Nanobody design against a DUF3846 domain-containing protein from Eubacteriales

Target sequence: MSKIKVLVVEPNRNPYVKEIRPTLKEEQKIVGGLIEPVDLDENGEIVLICNEKGKVNRMQPNRYVPQIEDTVFGTFFLCGGEGEDFSSLSGQQIFYFRNYFAVGNPLDIGKGRSSCR

Starting nanobody (both chains numbered sequentially): QVQLQESGGGLEQAGDSLRLSCAASGLTISNSSMGWFRQAPGKEREFVAYIRWSGSKTYYTNSVKGRFTISRDNAKNTVYLQMNSLKPEDTAVYYCARGQYPYYTRDPEDYDYWGQGTQVTVSS

Computed backbone of the complex, before any changes:
């Protein structure tokens, strides 16, 4: 099974690229439990995979994600979602989101807590 | 308890349209992929349509492409199948099902909850 490039975002750490096999087992290992997939765009080109019980289990707040208007708890990763299976992010997508989720941005644990001015 | 409840089946003439609904209770489907399957008398259950959790991707068996549309309203916890240009070969019991995994599949064994089915009959 071919590996795909995903972008892993851990609380308080800079994002990093990881190559994984797109299997449920490997995906669940990253997020620490059952996965919840969320589309980041209307066409489903980019999918965010997080722990489905991150808030309920009081995992560490990670990043506010404006595309879904919500704060993600615990480690999450981004992957491509254009086809029938999850796929690699493009280099352009990796560059954009690596910068977007870099530590020190005003992404916090709540909608409206961002201070962009 | 978990239930998927189909409704909207009936008797139609060829060329007519029909809309099926599948309401979920005891289960939130907004993070689930969903499918429609059908079973004609004496035949195996066959895949009809699939929709991703967000609705961003849909897939269809070839015989219904361009005629059927799967959609969802996550706020109502409901999935729909709009069936246009009905043909006698569309006659079957239609089942709604919840995908066990977050990837596209046509295999009934990959669906863990099923509705009771609704009969669609199309006369020539």
């Amino acid at each position: 099974m071919s590996k795909i490039k995903v972008l892993v975002v851990e609380p308080n750490r800079n994002p990093y690229v990881k190559e994984i096999r797109p299997t449920l087992k490997e995906e669940q290992k990253i997020v620490g439990g059952l996965i919840e997939p969320v589309d980041l765009d209307e066409n489903g080109e980019i999918v965010l995979i997080c722990n489905e019980k991150g808030k309920v289990n009081r995992m560490q707040p990670n990043r506010y994600v404006p595309q879904i208007e919500d704060t993600v708890f615990g480690t999450f990763f981004l992957c491509g979602g254009e086809g029938e299976d999850f796929s690699s992010l493009s280099g352009q997508q990796i560059f954009y989101f690596r910068n977007y989720f870099a530590v020190g941005n005003p992404l916090d644990i709540g909608k409206g807590r961002s201070s962009c001015r | 308890q978990v239930q998927l409840q189909e409704s909207g089946g009936g008797l139609e003439q060829a060329g007519d349209s029909l809309r099926l609904s599948c309401a979920a209770s005891g289960l939130t489907i907004s993070n689930s992929s969903m499918g429609w399957f059908r079973q004609a008398p004496g035949k195996e259950r066959e895949f009809v349509a699939y929709i991703r959790w967000s609705g961003s991707k849909t897939y269809y068996t070839n015989s219904v492409k361009g005629r059927f549309t799967i959609s969802r309203d996550n706020a109502k916890n409901t999935v729909y199948l709009q069936m246009n240009s009905l043909k006698p070969e569309d006659t079957a019991v239609y089942y709604c099902a919840r995908g066990q995994y977050p990837y596209y599949t046509r295999d009934p064994e990959d669906y863990d909850y099923w509705g009771q089915g609704t009969q669609v009959t199309v006369s020539s």

The structures and binding effects here are model predictions, so experiments might show something different.

1. Following N31T, Y101R and Y103L, the complex shows improved predicted binding. In CDR3, Y101 only packs on target L24, whereas R101 lies against T23 and L24, hydrogen bonds to the P22 backbone and forms salt bridges with E27 and D85. That acidic pair is a natural partner for a long, positive side chain. Y103 just grazes target E84, while L103 packs on D85 and F86. In CDR1, a loosely touching N31 becomes a threonine resting on target E36. Binder Q100 also picks up target L24, and binder R52 loses its bond to the target's G44 backbone. The mutations come together, so none gets sole credit, and all three carry forward.

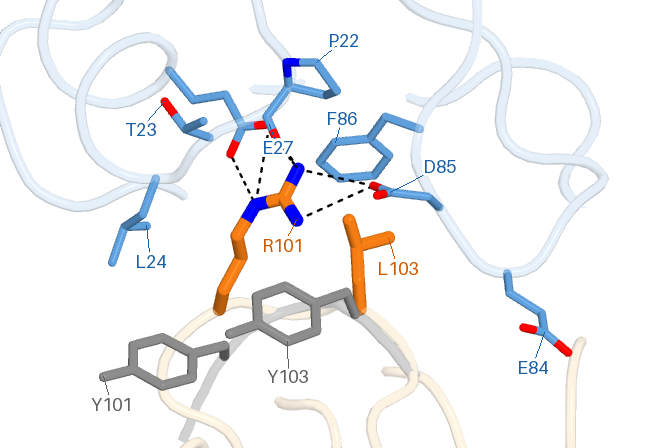
Y101R and Y103L near target P22, T23, L24, E27, D85 and F86, with old side chains in gray, new ones in orange and target residues in blue. In every panel, a dashed line is a polar contact in that particular model; the text follows the consensus of the predictions, so the two can differ.

2. With E109D, the binder is predicted to perform like the best design so far. Neither side chain at this CDR3 position makes steady contact with the target, and the shorter one keeps the negative charge, which may be why little changes. E109 stays.

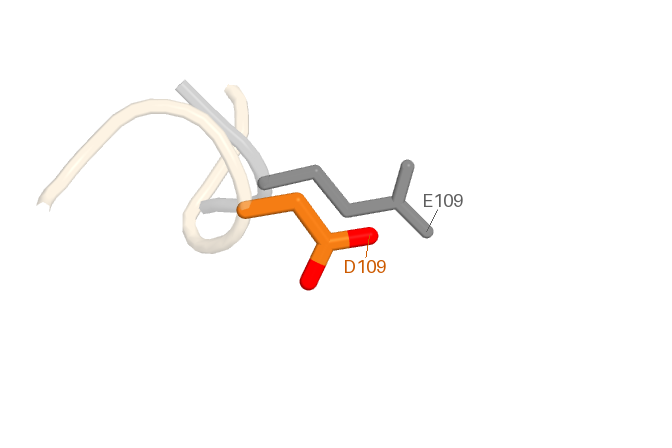
E109D, with no target residue near enough to draw.

3. G99A gives a large gain in predicted affinity. This CDR3 position has no lasting target contact as either glycine or alanine, but other contacts shift. Binder T31 gains a hydrogen bond to target E36, and binder R98 a salt bridge with target E52. Meanwhile, binder S56 loses its hydrogen bond to target D39, and binder K57 and Y104 stop packing on target E82 and E84, respectively. Alanine allows fewer backbone conformations than glycine, so my guess is that it steadies the loop in a useful shape. A99 is kept.

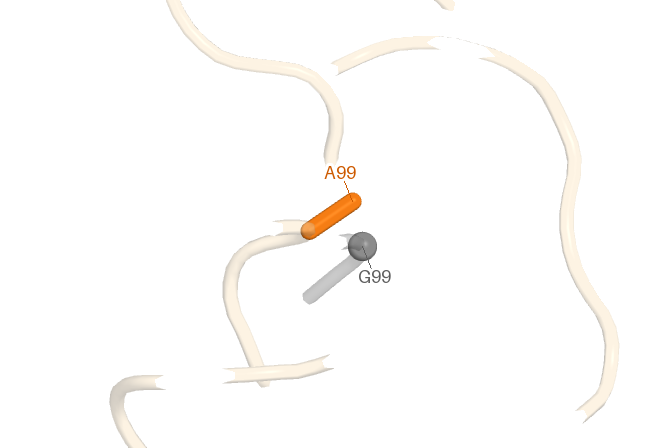
G99A, with no target residue within drawing range.

4. Q100F is expected to make the binder far inferior to the best design so far. Q100, in CDR3, packs on L24 in a target helix. Phenylalanine might seem a good partner for leucine, but the variant has no reliable modelled pose. The rigid ring may not fit where a flexible, polar glutamine does. Q100 stays.

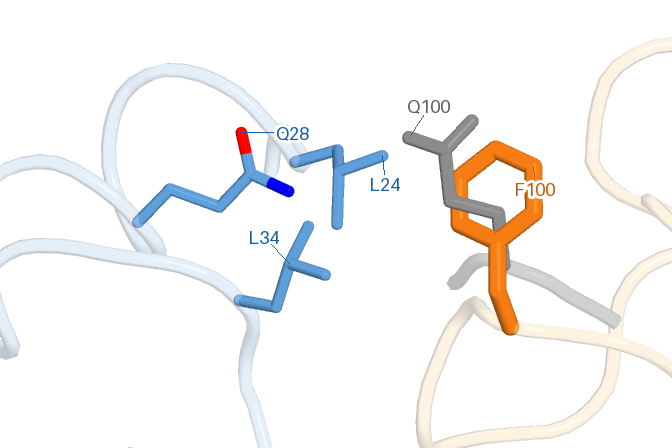
Q100F beside target L24, Q28 and L34.

5. The R106P variant probably binds the target better. Neither residue holds a contact with the target, so the contacts don't explain the result. Proline restricts the backbone and could help organize CDR3, though removing the arginine might matter too. P106 joins the best design so far.

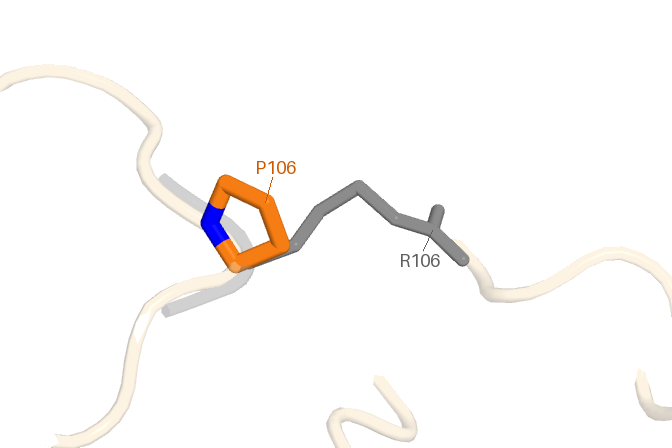
R106P, with no target residue close enough to show.

6. After R52Y, the complex shows severely impaired predicted binding. Binder R52, in CDR2, hydrogen bonds to the backbone of G81 and G83 in a target loop. With tyrosine, the binder cannot be placed with confidence. Arginine's guanidinium group can donate hydrogen bonds to several backbone carbonyls at once, which a single hydroxyl is unlikely to reproduce. R52 stays.

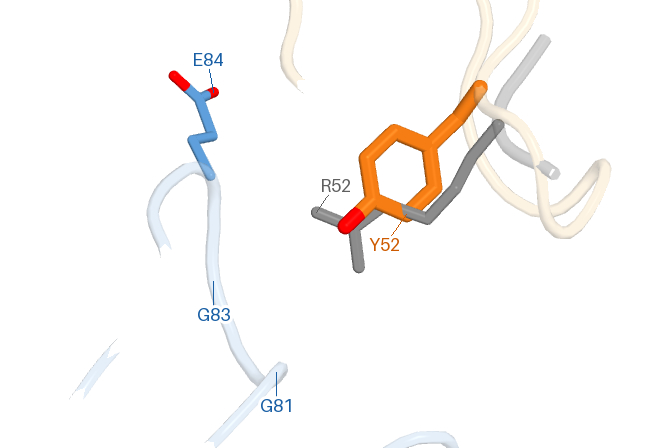
R52Y next to target G81, G83 and E84.

7. With D107N, the binder falls far short of the best design so far in the predictions. The mutation removes a CDR3 charge with little change in size. Neither residue steadily touches the target, so the contacts offer no explanation. The aspartate may support the loop's own structure. D107 stays.

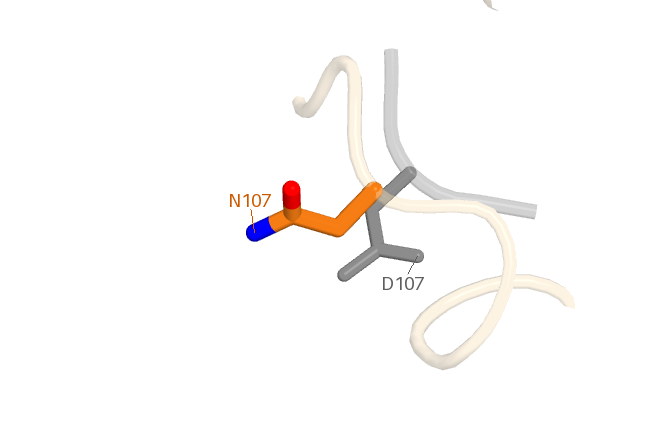
D107N, with no target residue in range to draw.

8. R52T brings a large loss in predicted affinity. Threonine makes no steady target contact and is presumably too short to reach the G81 and G83 backbone that arginine holds. Binder K57 also loses its bond to the target's E82 backbone, and binder R101 stops packing on target E27. New packing of binder L103 and Y104 on target E84 does not make up the difference, and R52 is retained.

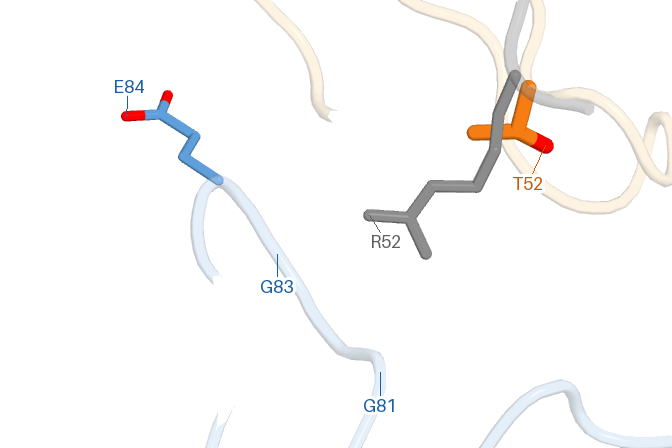
R52T alongside target G81, G83 and E84.

9. Together, T31D, S54L and R98Q are predicted to leave the binder far inferior to the best design so far. No dependable pose emerges, so only the old contacts can guide us. T31 hydrogen bonds to and packs on target E36, where an aspartate would bring like charges together. S54, in CDR2, only brushes target D39, and leucine would add greasy bulk beside that acid. Glutamine cannot keep the salt bridge from R98 to target E52. Any of these could contribute, and none is kept.

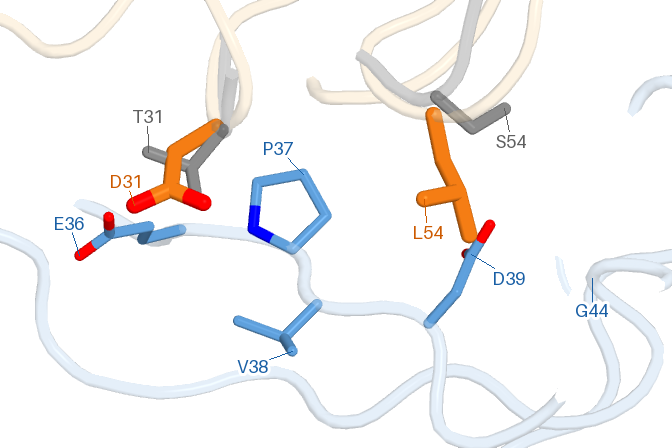
T31D and S54L near target E36, P37, V38 and D39, with the variant laid onto the earlier design's pose.

10. The T31R, S54E and L103I variant probably binds the target worse. R31 replaces threonine's hydrogen bond to target E36 with a salt bridge and packs on E36 and V38. E54 packs on target D39 and bonds to its backbone, but also puts a negative charge next to it. I103 touches target D85 and F86 just as leucine does. Elsewhere, binder P102 gains target F86, and binder R52 gives up the target's G81 and G83 backbone for a salt bridge with D39. The charge repulsion and the changed role of R52 are plausible costs, although this variant cannot separate them. All three mutations are dropped.

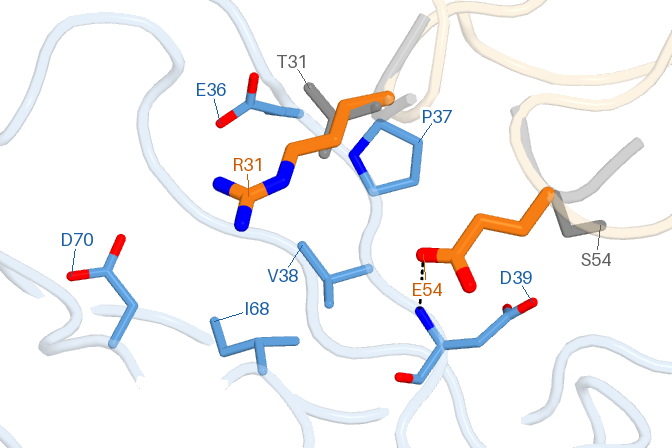
T31R and S54E by target E36, P37, V38 and D39.

11. Following W53L, predicted binding is heavily impaired. W53, in CDR2, packs on the target strand residues P37, D39 and V47 and also hydrogen bonds to D39. Leucine is hydrophobic too, but it lacks both the broad ring and the indole NH, which may be why no convincing pose is found. W53 stays.

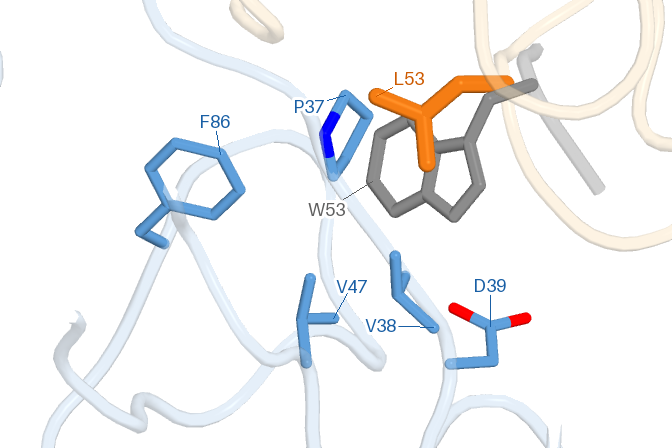
W53L near target P37, D39, V47 and F86, with the variant placed on the earlier design's pose.

12. With R98L, the binder is computed to underperform the best design so far by a wide margin. The salt bridge with target E52 disappears, and leucine finds no steady partner. Binder T31 loses its hydrogen bond to target E36, R52 its bond to target G83, and Q100 its packing on target L24. Binder W53 gains target F86, and S54 and S56 bond to target D39, but these do not compensate. R98 seems to help position the wider interface, and it stays.

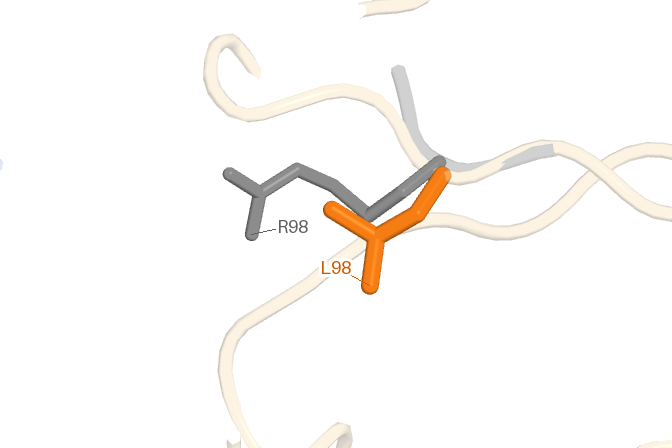
R98L, with the old binder laid onto the new pose and no target residue near enough to draw.

13. Combining S54T, R98W and R101N gives a steep loss in predicted affinity. The variant has no trustworthy pose. S54T alters only a faint contact with target D39, while the other mutations remove the positive charges that pair with target E52, E27 and D85. Asparagine also lacks the length that lets R101 lie along target T23, L24, E27 and F86. I suspect the arginine replacements most, though this variant isolates neither. Nothing carries forward.

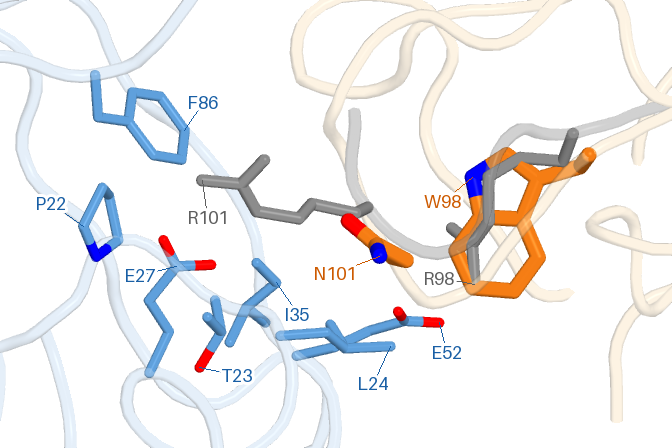
R101N and R98W near target P22, T23, L24, E27, E52 and F86, with the variant laid onto the earlier design's pose.

14. R101D is expected to make the binder far inferior to the best design so far. Of arginine's contacts, aspartate keeps only the packing on target L24. The P22 backbone bond and the salt bridges with E27 and D85 vanish, and a negative charge is presumably unwelcome near those acids. Binder W53 gains packing on target F86, and S54 packs on and bonds to target D39, without rescuing the variant. This single mutation supports the importance of R101, which stays.

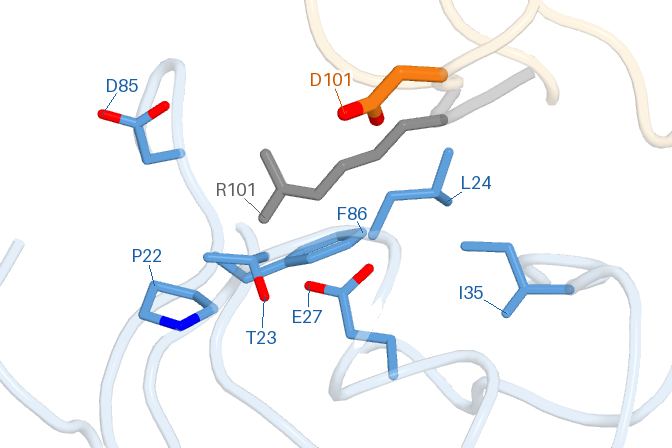
R101D among target P22, T23, L24, E27, D85 and F86.

15. The R52F variant probably binds the target much worse. Phenylalanine has no side-chain donor for the target's G81 and G83 backbone, and the pose is too uncertain to read. With tyrosine and threonine also faring badly, the likely requirement is arginine's combination of reach, hydrogen bond donors and positive charge. R52 stays.

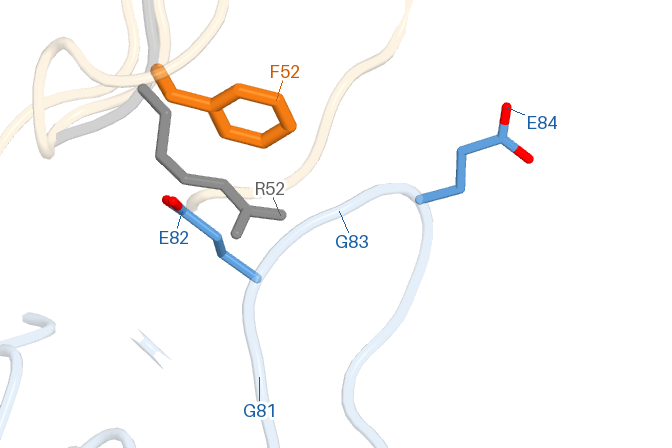
R52F facing target G81, E82, G83 and E84.

The best design overall carries N31T, G99A, Y101R, Y103L and R106P. It is predicted to bind far better than the starting nanobody, with a confidently modelled interface.

Final sequence: QVQLQESGGGLEQAGDSLRLSCAASGLTISTSSMGWFRQAPGKEREFVAYIRWSGSKTYYTNSVKGRFTISRDNAKNTVYLQMNSLKPEDTAVYYCARAQRPLYTPDPEDYDYWGQGTQVTVSS

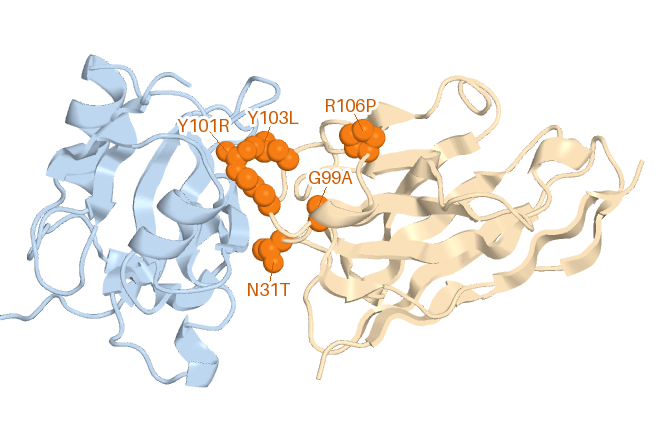
The whole final complex, with the target in pale blue, the binder in pale orange and side chains that differ from the start as orange spheres.

For this acidic target surface, the predictions favor well-placed arginines: binder R52 for the G81 and G83 backbone, R98 for E52, and R101 for E27, D85 and the P22 backbone. They also favor a large aromatic donor, W53, over target P37, D39 and V47. Around these, binder T31 hydrogen bonds to target E36 and K57 to the E82 backbone, while Q100 packs on target L24, P102 on I35 and P37, and L103 on D85 and F86. Away from direct contact, CDR3 does best with A99, P106 and D107, possibly for loop shape, and accepts either acid at 109.

The predictions argue against replacing those arginines, shrinking W53, putting phenylalanine at binder position 100 or neutralizing D107. They also disfavor an acid at binder position 101, and perhaps at 31 and 54, where acids were tried only alongside other mutations.